# Mutating a minibinder against an aphid ubiquitin-like protease domain

The target is the ubiquitin-like protease family profile domain-containing protein of Macrosiphum euphorbiae.

Target sequence (possibly a single domain): MSSSLNEYIVQWKNIKKMDLKTIYLSSAWLNDEVINHYLGMIVDRDPTNIHTFDTLFYSKLLAHGYQSVSRGSRKKDIFACKKMFSPIHLGNHWCLICVNFIEKTIKYYDSLGNKNTDCLNIIFDYLKQEYKNKKNETFDSSGWQIINSEDCPKQKNGYDCGVFTCVNAEYLSRDAKLDFVQDDMPKLRIRICYEILNNRLCF

Starting binder sequence: MKEKAKELLEKMDEAVENGDKESFEKYARELLDLVLDNDFPIEFLKYLLEAYIFLIFNPPRPYDEEAKKIAREYKEKMEKLL

All structures and outcomes here are computed predictions, not experimental measurements.

## 1. Leu36Phe

Binder Leu36, in helix 2, rests against target Lys17, Lys21 and Tyr24. Predicted binding strength for the Leu36Phe variant is far higher than for the starting sequence. The ring keeps target Lys21 and Tyr24 and trades Lys17 for Leu20, probably burying more nonpolar surface. This variant becomes the parent sequence.

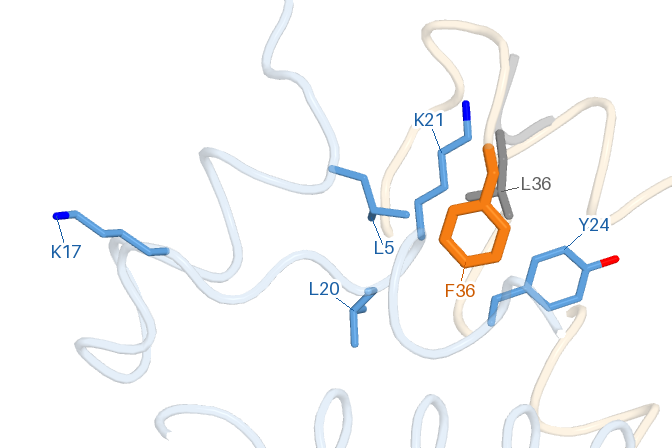
Leu36Phe (old side chain gray, new orange) with target Leu5, Lys17, Leu20, Lys21 and Tyr24 in blue. Here and below, any dashes link polar atoms that lie close in one sampled model; the text counts only contacts that most of the models share.

## 2. Asp33Arg

Binder Asp33, also in helix 2, lies against target Tyr24 and hydrogen-bonds to it. Asp33Arg greatly weakens predicted binding and is dropped. Arginine only grazes the tyrosine, and the lost bond likely outweighs new contacts near the target's N-terminus.

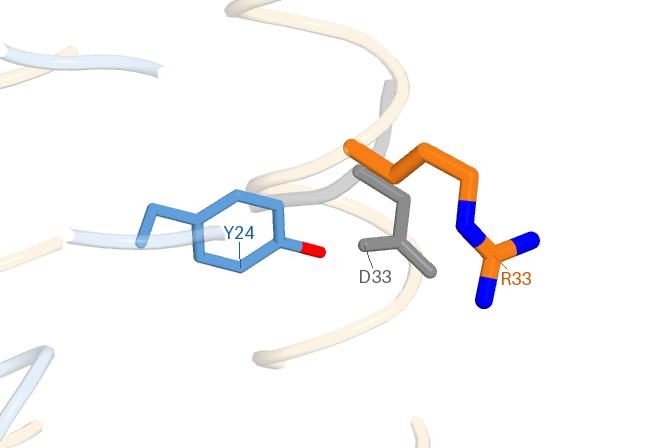
Asp33Arg beside target Tyr24.

## 3. Leu49Phe

Binder Leu49, in helix 3, sits on target Cys193 and Tyr194. Introducing Leu49Phe is expected to lower binding, so leucine stays. The ring adds target Ile190 and Leu197, but binder Leu32 loses its contact with Ile190, which suggests crowding.

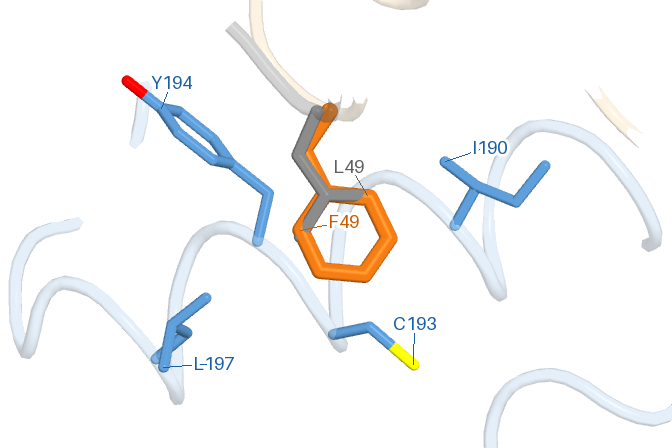
Leu49Phe with target Ile190, Cys193, Tyr194 and Leu197.

## 4. Phe54Thr

Binder Phe54, in helix 3, makes no lasting target contact. Judged against the parent sequence, Phe54Thr confers essentially no change in modelled binding and is not kept. Threonine is also out of contact, which probably explains the tolerance.

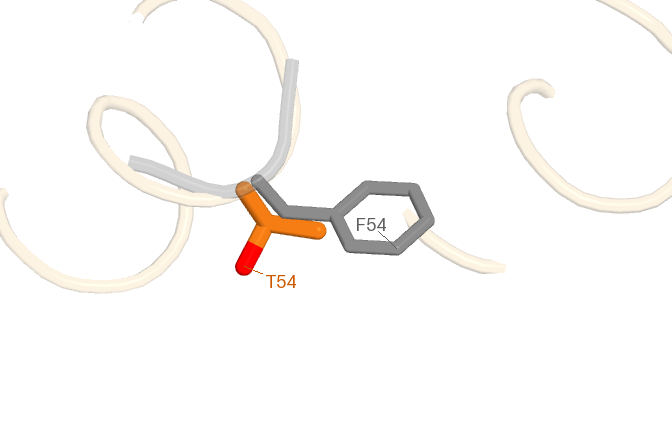
Phe54Thr, with no target residue close enough to draw.

## 5. Leu45Phe

Binder Leu45, in helix 3, touches target Leu197. With Leu45Phe, computed binding stays about the same, and leucine is retained. The ring also reaches target Leu5 and Tyr24, and helix 2 gains hydrogen bonds. Lost packing by binder Leu32 and Asp33 may cancel those gains.

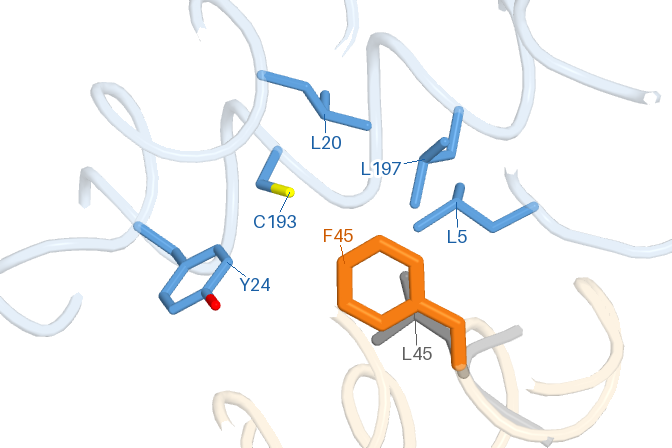
Leu45Phe with target Leu5, Tyr24 and Leu197.

## 6. Glu50His

Binder Glu50, in helix 3, leans on target Tyr194. Predicted binding strength for the Glu50His variant seems level with the parent sequence, which stands. Histidine keeps the contact and adds a hydrogen bond to the tyrosine, apparently worth little.

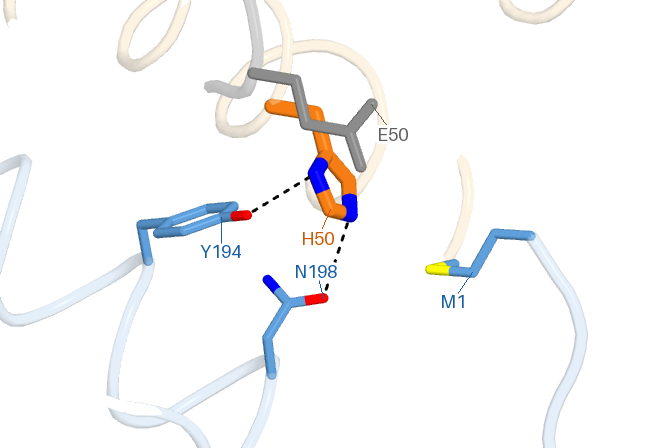
Glu50His near target Tyr194 and Asn198.

## 7. Arg29Tyr/Phe36Leu/Glu50Lys/Ile56Ala

In helix 2, binder Arg29 makes a backbone hydrogen bond to target Tyr24, and binder Phe36 covers target Leu20, Lys21 and Tyr24. In helix 3, binder Glu50 and Ile56 touch target Tyr194 and Lys187, respectively. The combination greatly weakens predicted binding and is discarded.

Binder Tyr29 meets target Tyr24 and Ile190, while binder Asp33 and Leu32 lose their respective packing there. Binder Leu36 misses target Leu20. Reversing the earlier gain probably contributes, though no mutation is isolated here.

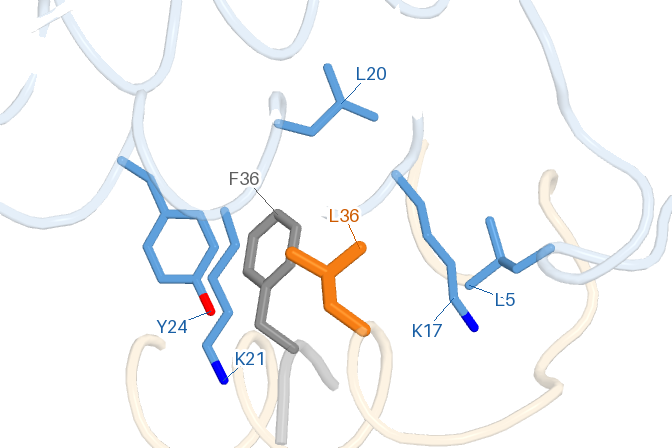
Phe36Leu with target Leu20, Lys21 and Tyr24.

## 8. Lys46Asn

Binder Lys46, in helix 3, lies along target Leu197. Introducing Lys46Asn is predicted to raise binding, and it joins the parent sequence. Asparagine keeps that contact and hydrogen-bonds to target Asn198, while binder Glu50 gains a bond to target Tyr194. Engaging Asn198 or shedding the positive charge may account for the gain.

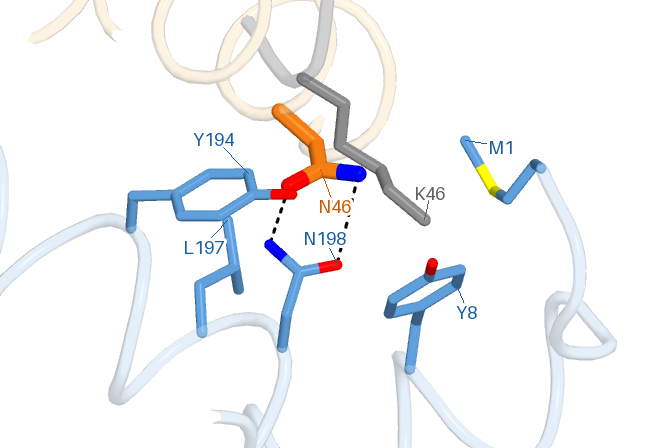
Lys46Asn with target Tyr194, Leu197 and Asn198.

## 9. Phe36Tyr/Ile42Leu/Asn46Val/Leu49Val

Binder Phe36 covers the patch around target Leu20. Along helix 3, binder Ile42 touches target Trp12 and Leu197, binder Asn46 bonds to target Asn198, and binder Leu49 sits on target Cys193 and Tyr194. Judged against the parent sequence, the variant shows greatly diminished modelled binding and is dropped.

The binder shifts, and the mutated side chains give up contacts with target Leu20, Leu197 and Asn198. Binder Asp33 also releases target Tyr24. The shift may explain the loss, but it cannot be assigned to one mutation.

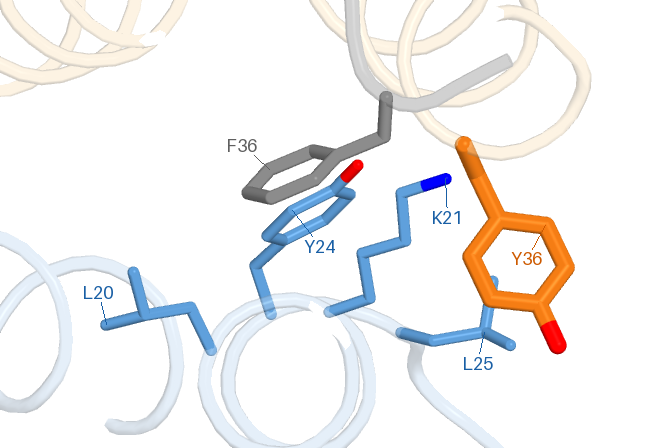
Phe36Tyr with target Leu20, Lys21, Tyr24 and Leu25.

## 10. Glu43His

Binder Glu43, in helix 3, has no consistent partner on the target. With Glu43His, predicted binding stays put, and glutamate remains. Histidine reaches target Leu5, seemingly a peripheral contact, while binder Glu50 loses its hydrogen bond.

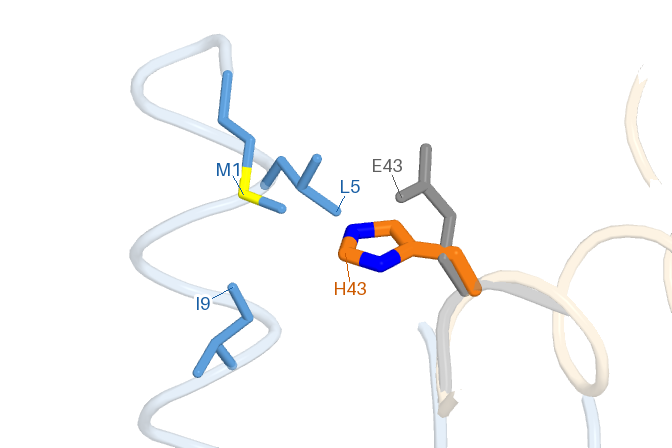
Glu43His near target Met1, Leu5 and Ile9.

## 11. Glu50Asn

In the parent sequence, binder Glu50 both touches and hydrogen-bonds to target Tyr194. Computed binding strength for the Glu50Asn variant seems unchanged, and it is not adopted. Asparagine keeps the packing without the bond, again suggesting that this bond matters little.

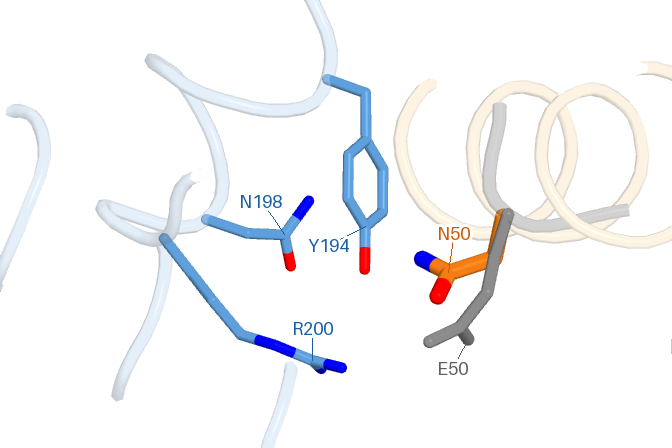
Glu50Asn with target Tyr194, Asn198 and Arg200.

## 12. Asn46His

Binder Asn46 touches target Leu197 and bonds to target Asn198. Asn46His has no clear effect on predicted binding and is not kept. Histidine preserves both interactions, which probably makes it an equivalent, and also touches target Tyr194.

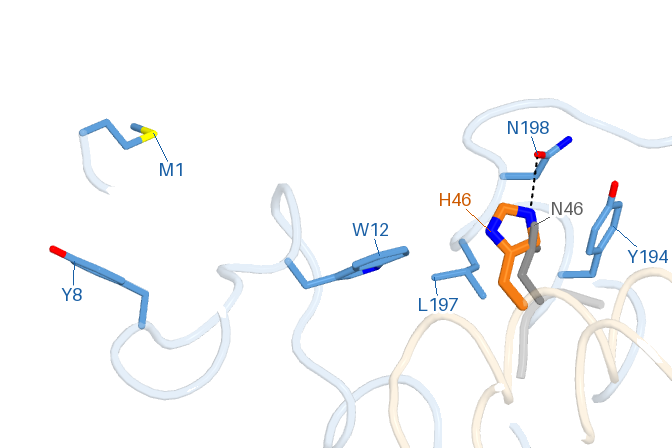
Asn46His with target Tyr194, Leu197 and Asn198.

## 13. Asn46Phe

Here the binder's hydrogen-bond partner for target Asn198 becomes a nonpolar ring. Introducing Asn46Phe is expected to leave binding roughly intact, and asparagine stays. Phenylalanine contacts target Leu5, Tyr8, Tyr194, Leu197 and Asn198, so broader packing may substitute for the bond.

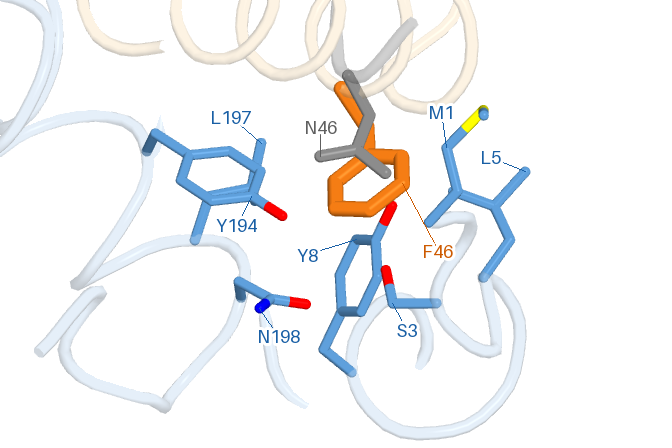
Asn46Phe with target Leu5, Tyr8, Tyr194, Leu197 and Asn198.

## 14. Glu43Tyr/Leu45Glu/Asn46Leu/Asn58Ile

Binder Leu45 and Asn46 share target Leu197, and the asparagine bonds to target Asn198. Binder Glu43 and loop residue Asn58 have no regular contacts. Against the parent sequence, these mutations confer much lower predicted binding and are discarded.

Binder Glu45 only brushes target Trp12, Leu46 lacks the hydrogen bond, and binder Phe36 and Ile42 lose target Leu20 and Leu197, respectively. A charge in nonpolar surroundings at position 45 is a plausible cause, but it is not tested alone.

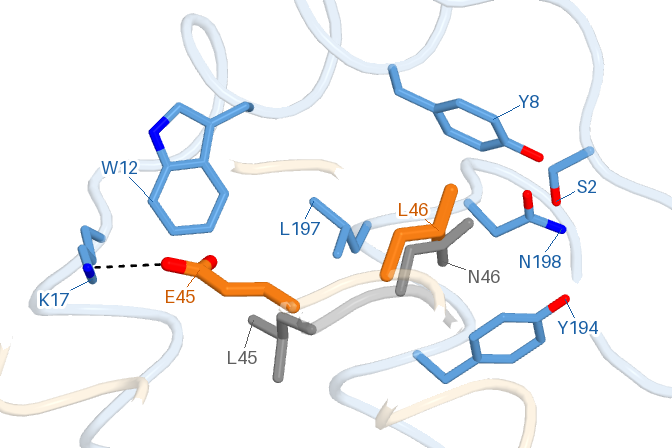
Asn46Leu/Leu45Glu with target Trp12, Tyr194, Leu197 and Asn198.

## 15. Ile53Val/Leu55Phe/Glu66Lys/Met78Leu

Binder Ile53, in helix 3, meets target Arg191, Tyr194 and Cys202. Binder Leu55 (helix 3), Glu66 and Met78 (both helix 4) make no stable target contact. With all four mutated, predicted binding goes up, and this becomes the parent sequence.

Valine keeps target Arg191 and Tyr194, and the other three stay out of contact. Binder Arg29 now reaches target Ile190, and binder Tyr52 reaches target Lys187. The helices may settle better, but the contacts do not show which mutation helps.

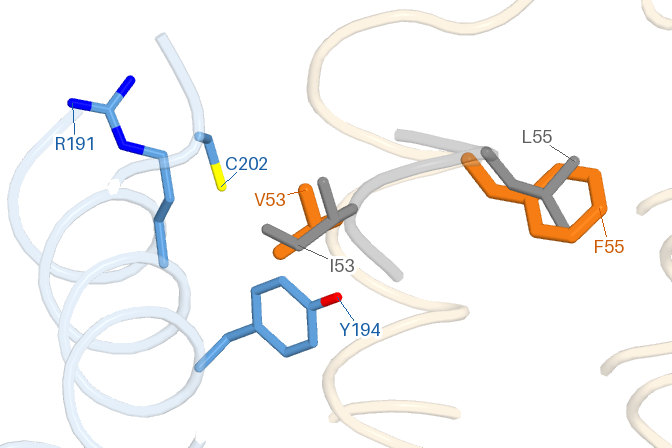
Ile53Val/Leu55Phe with target Arg191, Tyr194 and Cys202.

## 16. Glu25Gln/Phe36His/Asn38Ser/Asp39Glu

Binder Glu25, in helix 2, touches target Lys187, and binder Phe36 covers target Leu20, Lys21 and Tyr24. The binder's loop residues Asn38 and Asp39 lack lasting contacts. Modelled binding strength for this variant is lower than for the parent sequence, which stands.

Histidine touches only target Lys21 and Leu25, glutamine scarcely reaches target Lys187, and binder Asp33 loses its hydrogen bond. A looser hold around target Tyr24 is a likely reason.

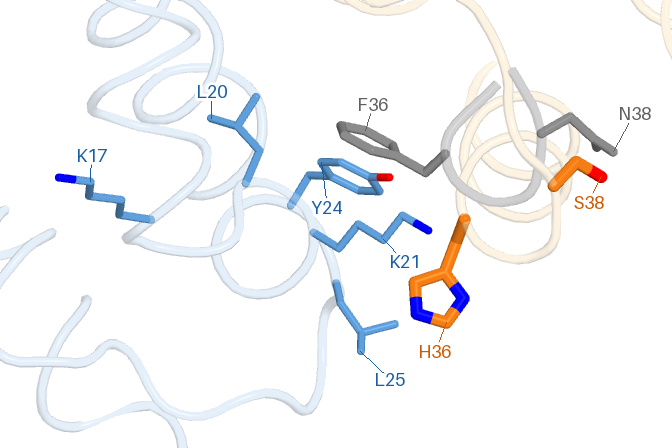
Phe36His/Asn38Ser with target Leu20, Lys21, Tyr24 and Leu25.

## 17. Leu32Lys/Leu45Asp/Glu50Leu/Phe57Tyr

Binder Leu32 bridges target Tyr24 and Ile190, and binder Leu45 now just skims target Leu20 and Leu197. Binder Glu50 touches target Tyr194, and binder Phe57 lies on target Lys187, Leu188 and Arg191. The combination sharply weakens predicted binding and is dropped. The binder cannot be placed reliably, so its new contacts are unknown. Two new charges on its nonpolar face may be responsible.

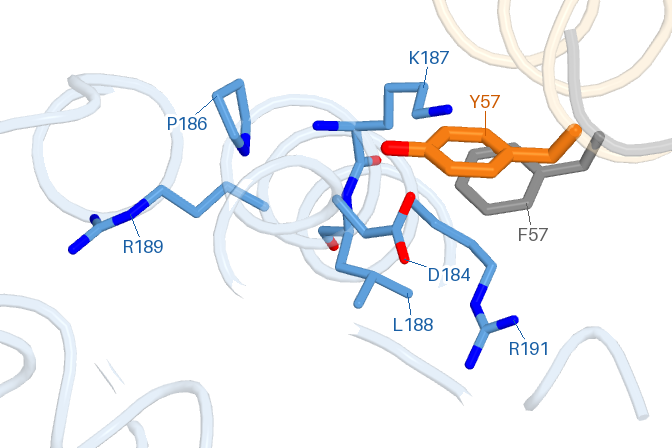
Phe57Tyr, overlaid on the parent's pose, with target Lys187, Leu188 and Arg191.

## Final design

The best design is variant 15, carrying Leu36Phe/Lys46Asn/Ile53Val/Leu55Phe/Glu66Lys/Met78Leu. Its interface is confidently modelled, and its predicted binding is far better than that of the starting sequence.

Final binder sequence: MKEKAKELLEKMDEAVENGDKESFEKYARELLDLVFDNDFPIEFLNYLLEAYVFFIFNPPRPYDEKAKKIAREYKEKLEKLL

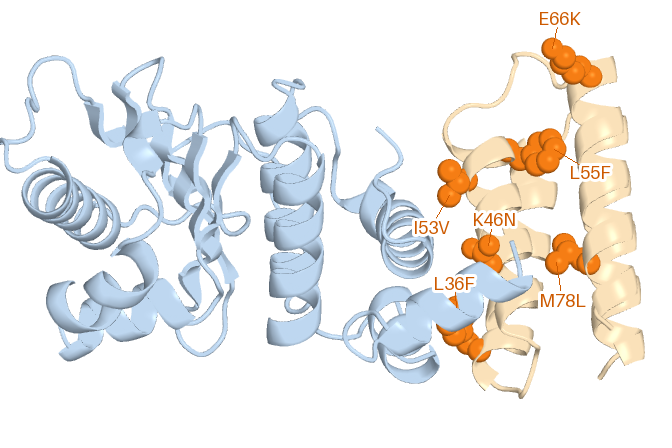
The final complex, with the target pale blue, the binder pale orange and mutated side chains as orange spheres.

## What the predictions favor

On binder helix 2, the predictions favor Phe36 against target Leu20, Lys21 and Tyr24, and Asp33 hydrogen-bonded to that tyrosine. Binder Leu32 and the salt bridge from binder Asp37 to target Lys21 persist, though neither is tested alone.

On binder helix 3, they favor leucine over phenylalanine at 49, and a residue at 46 that engages target Leu197 and Asn198: asparagine, histidine and phenylalanine serve about equally. Binder Ile42, Tyr52, Val53, Ile56 and Phe57 complete a largely nonpolar face. Positions 43, 50 and 54 tolerate the single mutations tried.

The predictions argue against arginine at binder position 33 and leucine at 36. Less certainly, because the evidence comes from combined mutations, they also disfavor tyrosine or histidine at 36 and charged side chains at 32 and 45.